The target is a putative pre-16S rRNA nuclease from the Terrabacteria group.

Target sequence: MIYLGLDLGSKTLGISISDRTSTIATSLDVIRYKDYDDLLESLSKIVIERKVDSFVLGNPINLDGSLSKRSEETFKFKKLLEEKFSKDVYMQDERLSTVEAERILISNDTKRKNRKKVIDKVAATIILQGYLDRSNNEK

Starting minibinder sequence: QKIFEIIFYILLRIYQFVRRILYRYEKKGGSEESEKIIKILRAILPILFILLILIFEIIEEEKEQ

Computed backbone of the complex, before any changes:
């Protein structure tokens, strides 16, 4: 089973992919988008080329475990993915505790224009690897 | 060099382990000792995330080399 891990931002989508044994997540890409139609079209190409079976979408939750405002938008995107691709979309909770780390890293990155892109790549990989580890432990 | 890729995956596994332990303590919570452990684990995750970012940047820079 090949999974695609997704980290939805306001202007970007971080993407990771599993191996065929659903064991290891690796970074794949970061897509900049203007709207969800543009984003879904770009994803369609990846889904076909990589023969993706399912999605894992990061669900940003507050540090205390409650749903955040970003979680509401993320669930809207889940519905769009399900409608477009007719594939299962699994949610993987991600704590907003990394938000402070992102601010520190970005605010201190006066020379590294690509740091945001690296953060998005790593976040997508963390999301997918967390799902794969949990899924494999339950089997 | 592949050594940084290995370090990245080791840190990623540690990150996932710490995150799972945090979830377990949060589900059982309610004791004073559990709350102290939860605070420590919540502080460790951002540190691990920063390390993952820094190691991944080294990996990316080596590819540009």
């Amino acid at each position: 089973m090949i999974y695609l891990g997704l980290d939805l931002g306001s202007k970007t989508l971080g993407i990771s992919i599993s191996d065929r044994t659903s064991t290891i997540a690796t970074s794949l890409d970061v897509i900049r988008y203007k709207d969800y139609d543009d984003l879904l079209e770009s994803l369609s190409k990846i889904v076909i080329e990589r023969k993706v079976d399912s999605f894992v979408l990061g669900n940003p939750i507050n540090l205390d475990g409650s749903l955040s405002k970003r979680s509401e938008e993320t669930f809207k995107f889940k519905k769009l993915l399900e409608e477009k691709f007719s594939k299962d979309v699994y949610m993987q909770d991600e704590r907003l505790s990394t938000v402070e780390a992102e601010r520190i890293l970005i605010s201190n990155d006066t020379k590294r224009k690509n740091r945001k892109k690296v953060i998005d790549k790593v976040a997508a990989t963390i999301i997918l690897q967390g799902y794969l580890d949990r899924s494999n432990n339950e089997k | 060099q592949k050594i940084f890729e290995i370090i990245f995956y080791i840190l990623l596994r540690i990150y996932q382990f710490v995150r799972r332990i945090l979830y377990r303590y949060e589900k059982k919570g309610g004791s004073e000792e559990s709350e102290k452990i939860i605070k420590i684990l919540r502080a460790i995750l951002p540190i691990l995330f920063i390390l993952l970012i820094l190691i991944f940047e080294i990996i990316e820079e080596e590819k540009e080399q």

All structures and effects described here come from prediction, not measurement, and real binding may differ.

## Mutant 1: R42F

R42, on the binder's second helix, packed against target L63 and sat close to the like-charged target R95. The predicted annotation for R42F was strongly affinity-reducing. The mutant could not be placed reliably on the target, so there were no new contacts to read. Removing a charge repulsion sounds helpful, but a rigid aromatic ring may have fitted poorly beside these loops. The starting design remained the parent sequence.

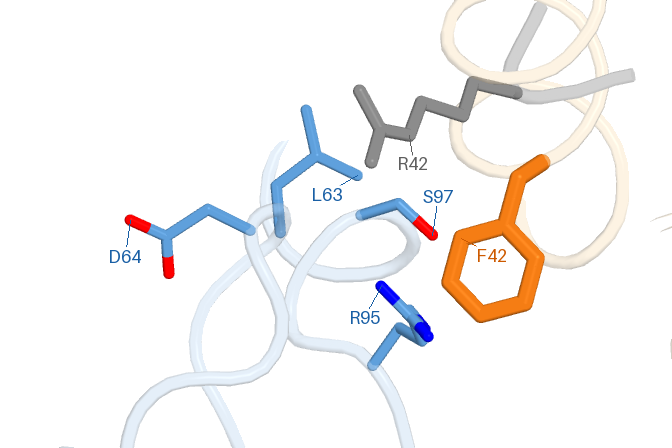
R42F overlaid on the parent's pose near target L63, D64, R95 and S97, with the old side chain gray, the new one orange and target residues blue. Only one of the repeated predictions is pictured each time, with dashes for its possible hydrogen bonds; the text goes by what most predictions agree on, which may be fewer bonds.

## Mutant 2: E26M

E26, on the binder's first helix, formed a salt bridge with target R95. When E26M was modeled, it appeared to impair binding. Methionine only grazed target L63, and although binder R13 and R19 picked up contacts elsewhere, these probably did not repay the lost charge pair. The mutation was dropped.

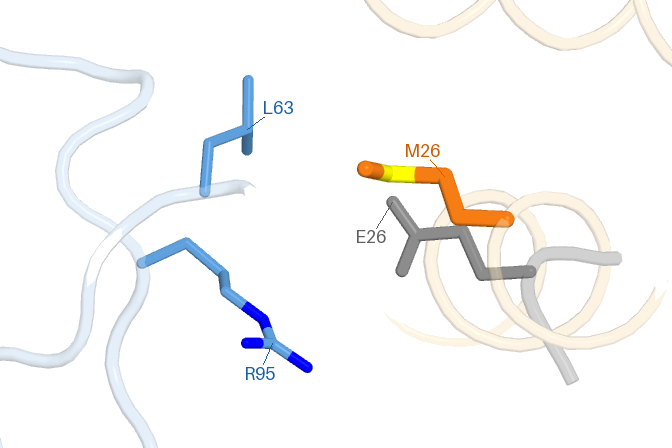
E26M with target L63 and R95.

## Mutant 3: L12S, Y23W, L52V, E57D

In the parent sequence, L12 packed against target I126 and Q129, Y23 against R95, and L52 against I126, while E57 paired with target R115 and touched V118. With these mutations adopted, the target was expected to be held far more weakly. No dependable complex emerged. Shrinking both leucines may have stripped hydrophobic cover from target I126, but the blame could not be divided among the mutations, and none was kept.

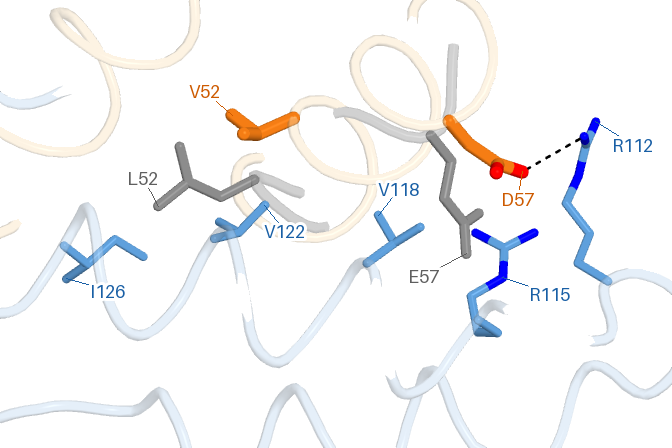
E57D and L52V with target R112, R115, V118, V122 and I126.

## Mutant 4: Y9R, L12F, E26Q, R42V

Binder Y9 rested on target I24, and L12 on I126 and Q129. E26 and R42 both lay by target R95, with R42 also touching L63. Against the parent sequence, this mutant's predicted affinity was much lower. Its placement was too uncertain to interpret. Crowding at position 12 and loss of the charge at 26 were plausible causes, though neither was isolated here. The parent sequence stayed.

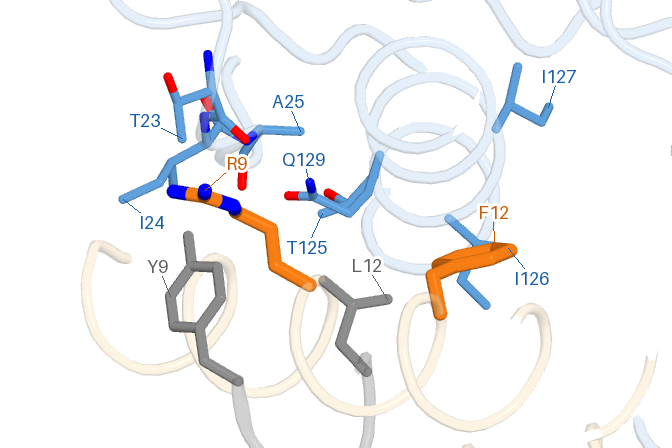
L12F and Y9R overlaid on the parent's pose, with target residues including I24, T125, I126 and Q129.

## Mutant 5: I50R

I50, on the second helix, packed against target A101 and L105. Following I50R, the complex was predicted to be less stable. Arginine made a salt bridge with target E102 and leaned on I106, but the binder shifted, so that its F49 lost target A101 and its I53 lost L105. With these neighbors, the new charge pair apparently did not cover the cost in packing. The mutation was not kept.

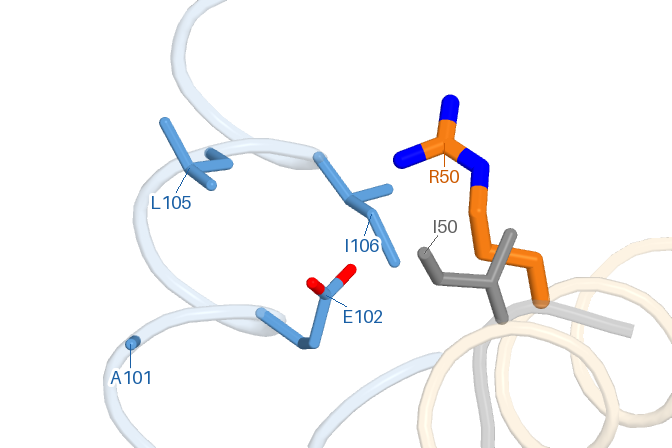
I50R with target A101, E102, L105 and I106.

## Mutant 6: L52I

Binder L52 lay against I126 on the target's last helix. As a result of L52I, computed affinity fell sharply. Isoleucine only brushed target V122 and I126, and binder F8 came off V122, despite new backbone hydrogen bonds elsewhere. Isoleucine branches closer to the backbone than leucine, as does the valine in mutant 3, which suggests that this site needed leucine's shape as well as its hydrophobicity. Leucine stayed.

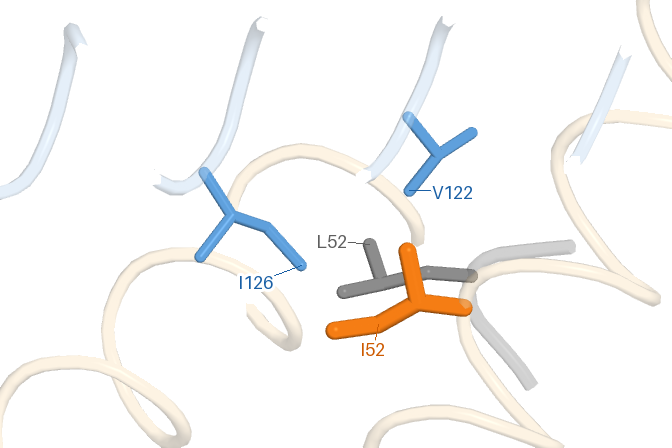
L52I with target V122 and I126.

## Mutant 7: L54F

L54, on the second helix, made only glancing contact with target R115. The predicted annotation here was roughly affinity-neutral. The larger ring reached target L105, but an extra contact at the rim evidently added little. The parent sequence was left unchanged.

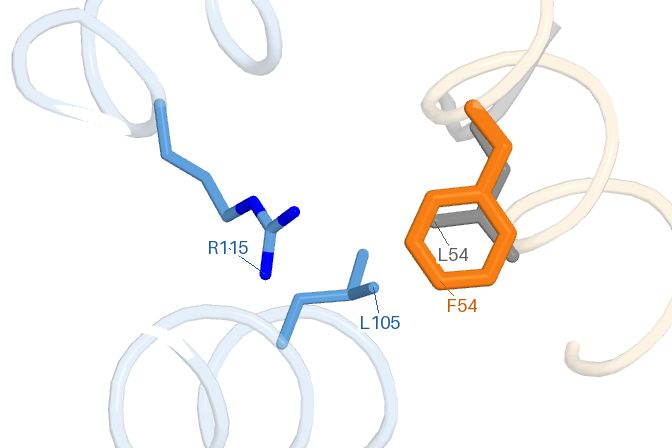
L54F with target L105 and R115.

## Mutant 8: E60Y

E60, near the end of the second helix, formed a salt bridge with target K121. In the model, E60Y appeared to impair binding severely. Tyrosine packed against K121 and hydrogen-bonded to it, while binder F8 lost target V122 and I50 lost A101. A neutral hydrogen bond was probably a poor substitute for the charge pair, and the ring may have disturbed the seating of both helices. Glutamate was retained.

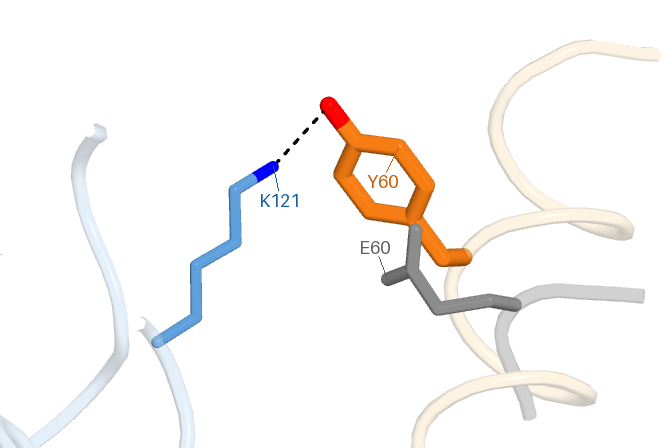
E60Y with target K121.

## Mutant 9: F8E, E26M, L52Q, E60N

F8 and L52 covered target V122 and I126 respectively, and E26 and E60 paired with target R95 and K121. With this set adopted, the predicted hold on the target was far weaker. No trustworthy pose was found. The set put polar groups against a hydrophobic surface and removed the acidic partners of those basic residues, either of which could have mattered. It was discarded.

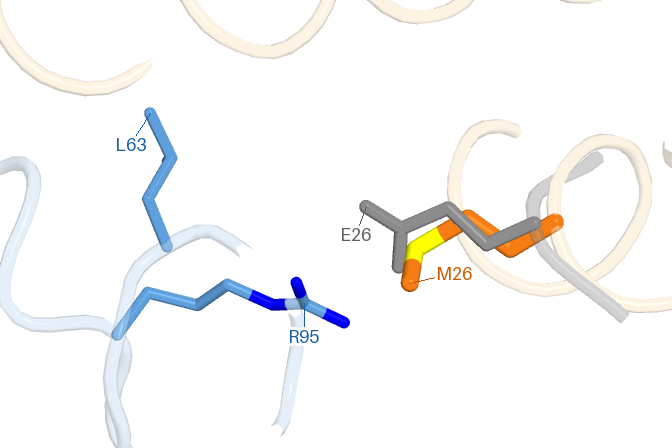
E26M overlaid on the parent's pose, with target L63 and R95.

## Mutant 10: R19E

R19, on the first helix, lightly touched target Q92, D93 and G130. Computed affinity for the R19E mutant was much lower than for the parent sequence. Glutamate found no lasting partner, and binder Q16, I50 and L52 lost packing against target G130, A101 and I126 respectively. Repulsion from target D93 may have contributed in this pose, but such light original contacts did not explain the size of the drop. The parent sequence stood.

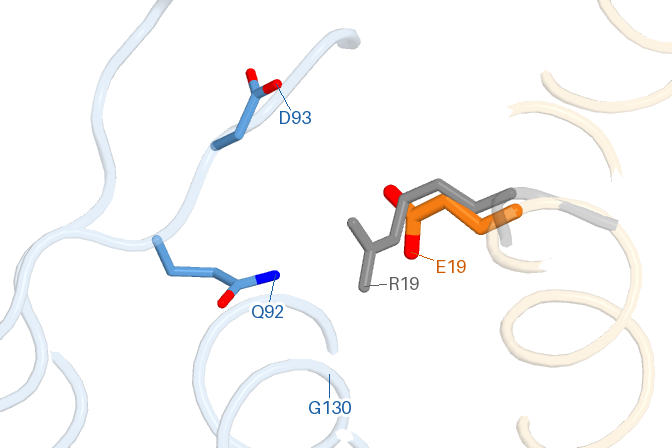
R19E with target Q92, D93 and G130.

## Mutant 11: E61I

E61, toward the binder's C-terminus, had no persistent contact with the target. Following E61I, the modeled complex was less stable. Isoleucine found no partner either, and binder I50 lost target L105. The contacts offered little explanation, though longer-range attraction to the target's nearby arginines may have been lost. The mutation was dropped.

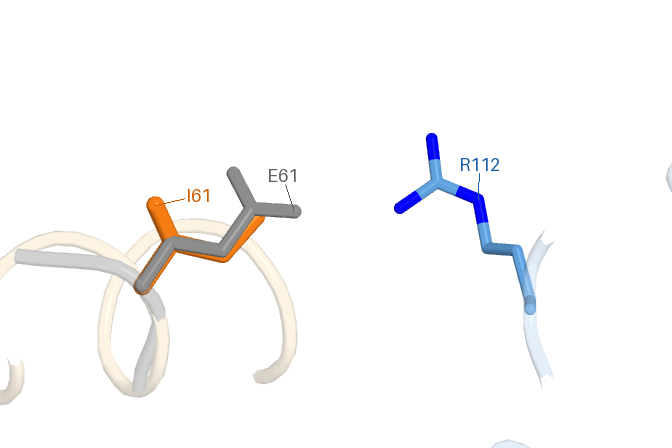
E61I with target R112.

## Mutant 12: R19E, P46K, I50R, F56Q

R19 skimmed target Q92, D93 and G130, and P46 skimmed S97 and A101. I50 packed against target A101 and L105, and F56 against S27, V118, K121 and V122. As a result of these mutations, predicted affinity increased, and this mutant became the parent sequence.

The binder settled into a shifted pose. K46 packed against target E102, R50 formed a salt bridge with E102 and touched I106, Q56 stayed on V118 and V122, and E19 just reached R95. Binder F8 gained target T125, and R42 and L45 gained T98, although E26 lost its bridge to R95.

R19E and I50R had each been unfavorable alone, so their effects evidently depended on context. Perhaps replacing a mid-helix proline and a bulky ring let the binder sit where the new charges fitted, but no single mutation could be credited.

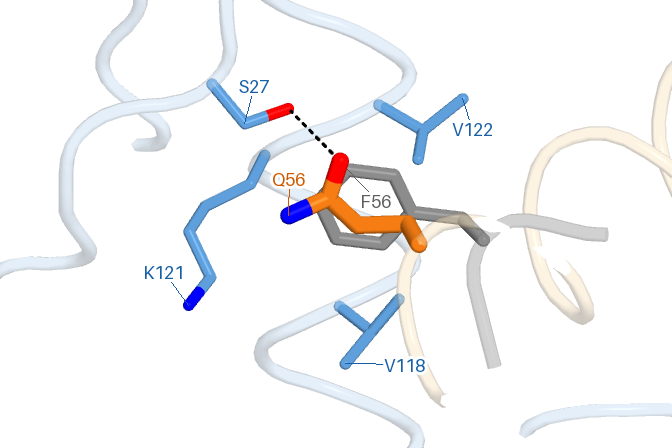
F56Q with target S27, V118, K121 and V122.

## Mutant 13: R42K, L45A, K46A, L52I

In the new parent sequence, R42 and L45 packed against target T98, K46 against E102, and L52 against V122 and I126. The predicted annotation for this combination was affinity-reducing. K42 lost steady contact, the alanines scarcely reached the target, and I52 kept V122 but not I126. Binder Q16 also lost its hydrogen bond to the target backbone. Thinner packing along the second helix probably outweighed the restored bridge from binder E26 to target R95. None of these mutations was carried forward.

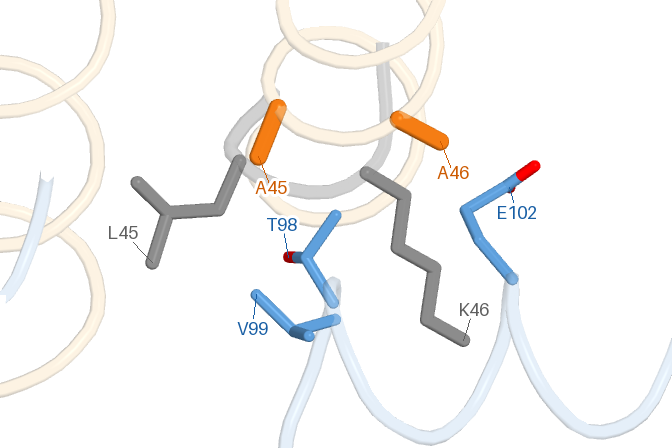
K46A and L45A with target T98, V99 and E102.

## Mutant 14: Q16N

Q16, on the first helix, hydrogen-bonded to the backbone of target I126. Modeled on its own, Q16N appeared to enhance binding. Asparagine kept the same bond with a side chain one methylene shorter. Binder L12 gained target T125, and Y23 gained I61 and G65, while L45, F49 and R50 gave up some packing. The shorter link may have drawn the first helix closer to the target. This mutant became the parent sequence.

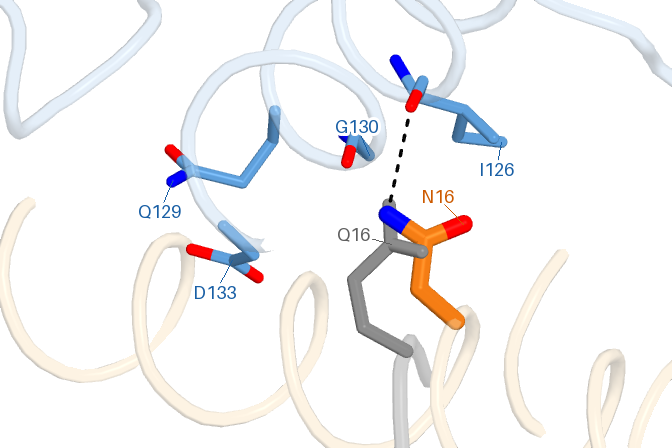
Q16N with target I126, Q129, G130 and D133.

## Mutant 15: R13Q, Y15R, E19P, Q56E

R13 formed a salt bridge with target D133 and packed against Q129, and Y15 lay on I126. By now, E19 paired with target R95, and Q56 hydrogen-bonded to S27 while touching V118 and V122. With these mutations adopted, the target was expected to be held much more loosely.

R15 reached target E102 and the backbone of S97, but Q13 and P19 made no salt bridges, and E56 lacked the bond to S27. The packing that L12 and Y23 had gained with Q16N also vanished. A proline inside the first helix may have added distortion to the lost polar contacts, though the causes could not be separated. The parent sequence was kept.

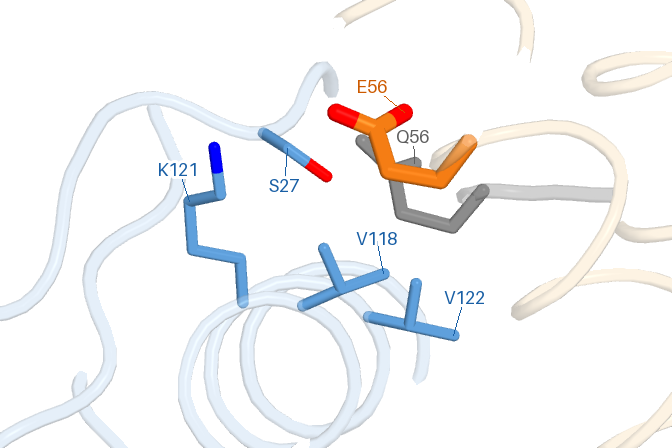
Q56E with target S27, V118, K121 and V122.

## Mutant 16: E26H, K27R, L45F, E61N

In the parent sequence, E26 paired with target R95 and touched L63, and E61 paired with R112. K27 only brushed target D64, as L45 did T98 and V99. This mutant's predicted affinity was far below the parent's. It gave no credible pose. Losing salt bridges at both ends of the interface was a likely contributor, although the bulkier F45 could also have interfered. The set was discarded.

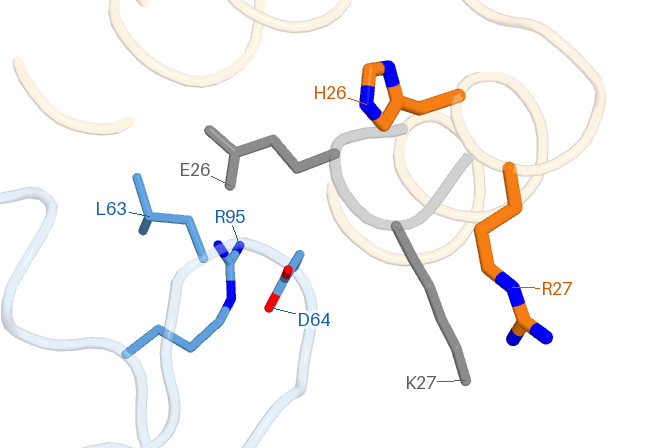
E26H and K27R overlaid on the parent's pose, with target L63, D64 and R95.

## Mutant 17: F49D

F49, in the middle of the second helix, packed among target V99, R103, I106 and I126. Following F49D, the complex was predicted to be far less stable. The binder no longer had a well-defined position. Aspartate would leave much of the ring's space empty and bury a charge among mostly hydrophobic side chains, which probably accounted for the result. Phenylalanine stayed.

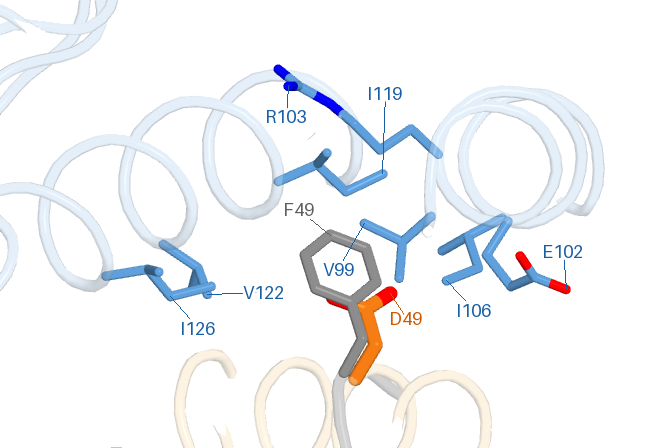
F49D overlaid on the parent's pose, with target residues including V99, R103, I106 and I126.

## What the predictions favor

The best design was mutant 14, carrying Q16N, R19E, P46K, I50R and F56Q. Its interface was modeled with confidence, and it was predicted to bind far better than the start.

Final sequence: QKIFEIIFYILLRIYNFVERILYRYEKKGGSEESEKIIKILRAILKILFRLLILIQEIIEEEKEQ

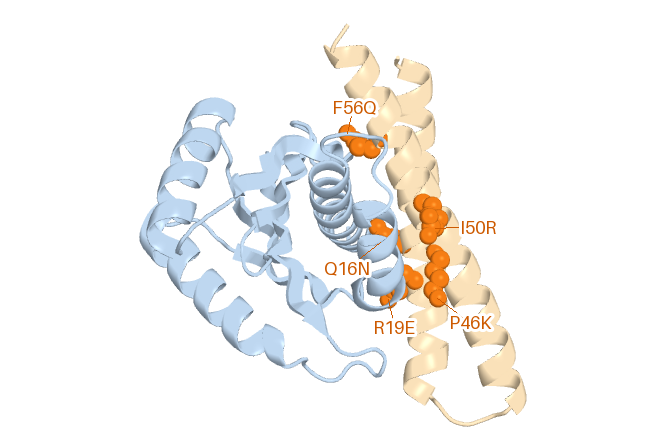
The whole final complex, with the target pale blue, the binder pale orange and side chains that differ from the start as orange spheres.

The predictions favored a hydrophobic center, with binder F8, L12, Y15, F49, L52 and I53 covering target V99, I106, V118, I119, V122, T125 and I126. The clearest preferences were phenylalanine over aspartate at 49 and leucine over isoleucine at 52. Beside that center, a short amide at binder position 16 suited the backbone of target I126.

Around the edge, the favored design matched the target's charges. Binder E19 and E26 faced target R95, E57 and E61 faced R112, E57 also reached R115, and E60 faced K121. On the basic side, binder R13 paired with target D133 and K46 lay against E102. The choices of E19, K46, R50 and Q56 were supported only as a group, and no replacement for R42 came out ahead.

The predictions argued against putting charges or small polar residues in the hydrophobic center, against an aromatic ring at 42 or 60, and against trading the edge glutamates for neutral side chains.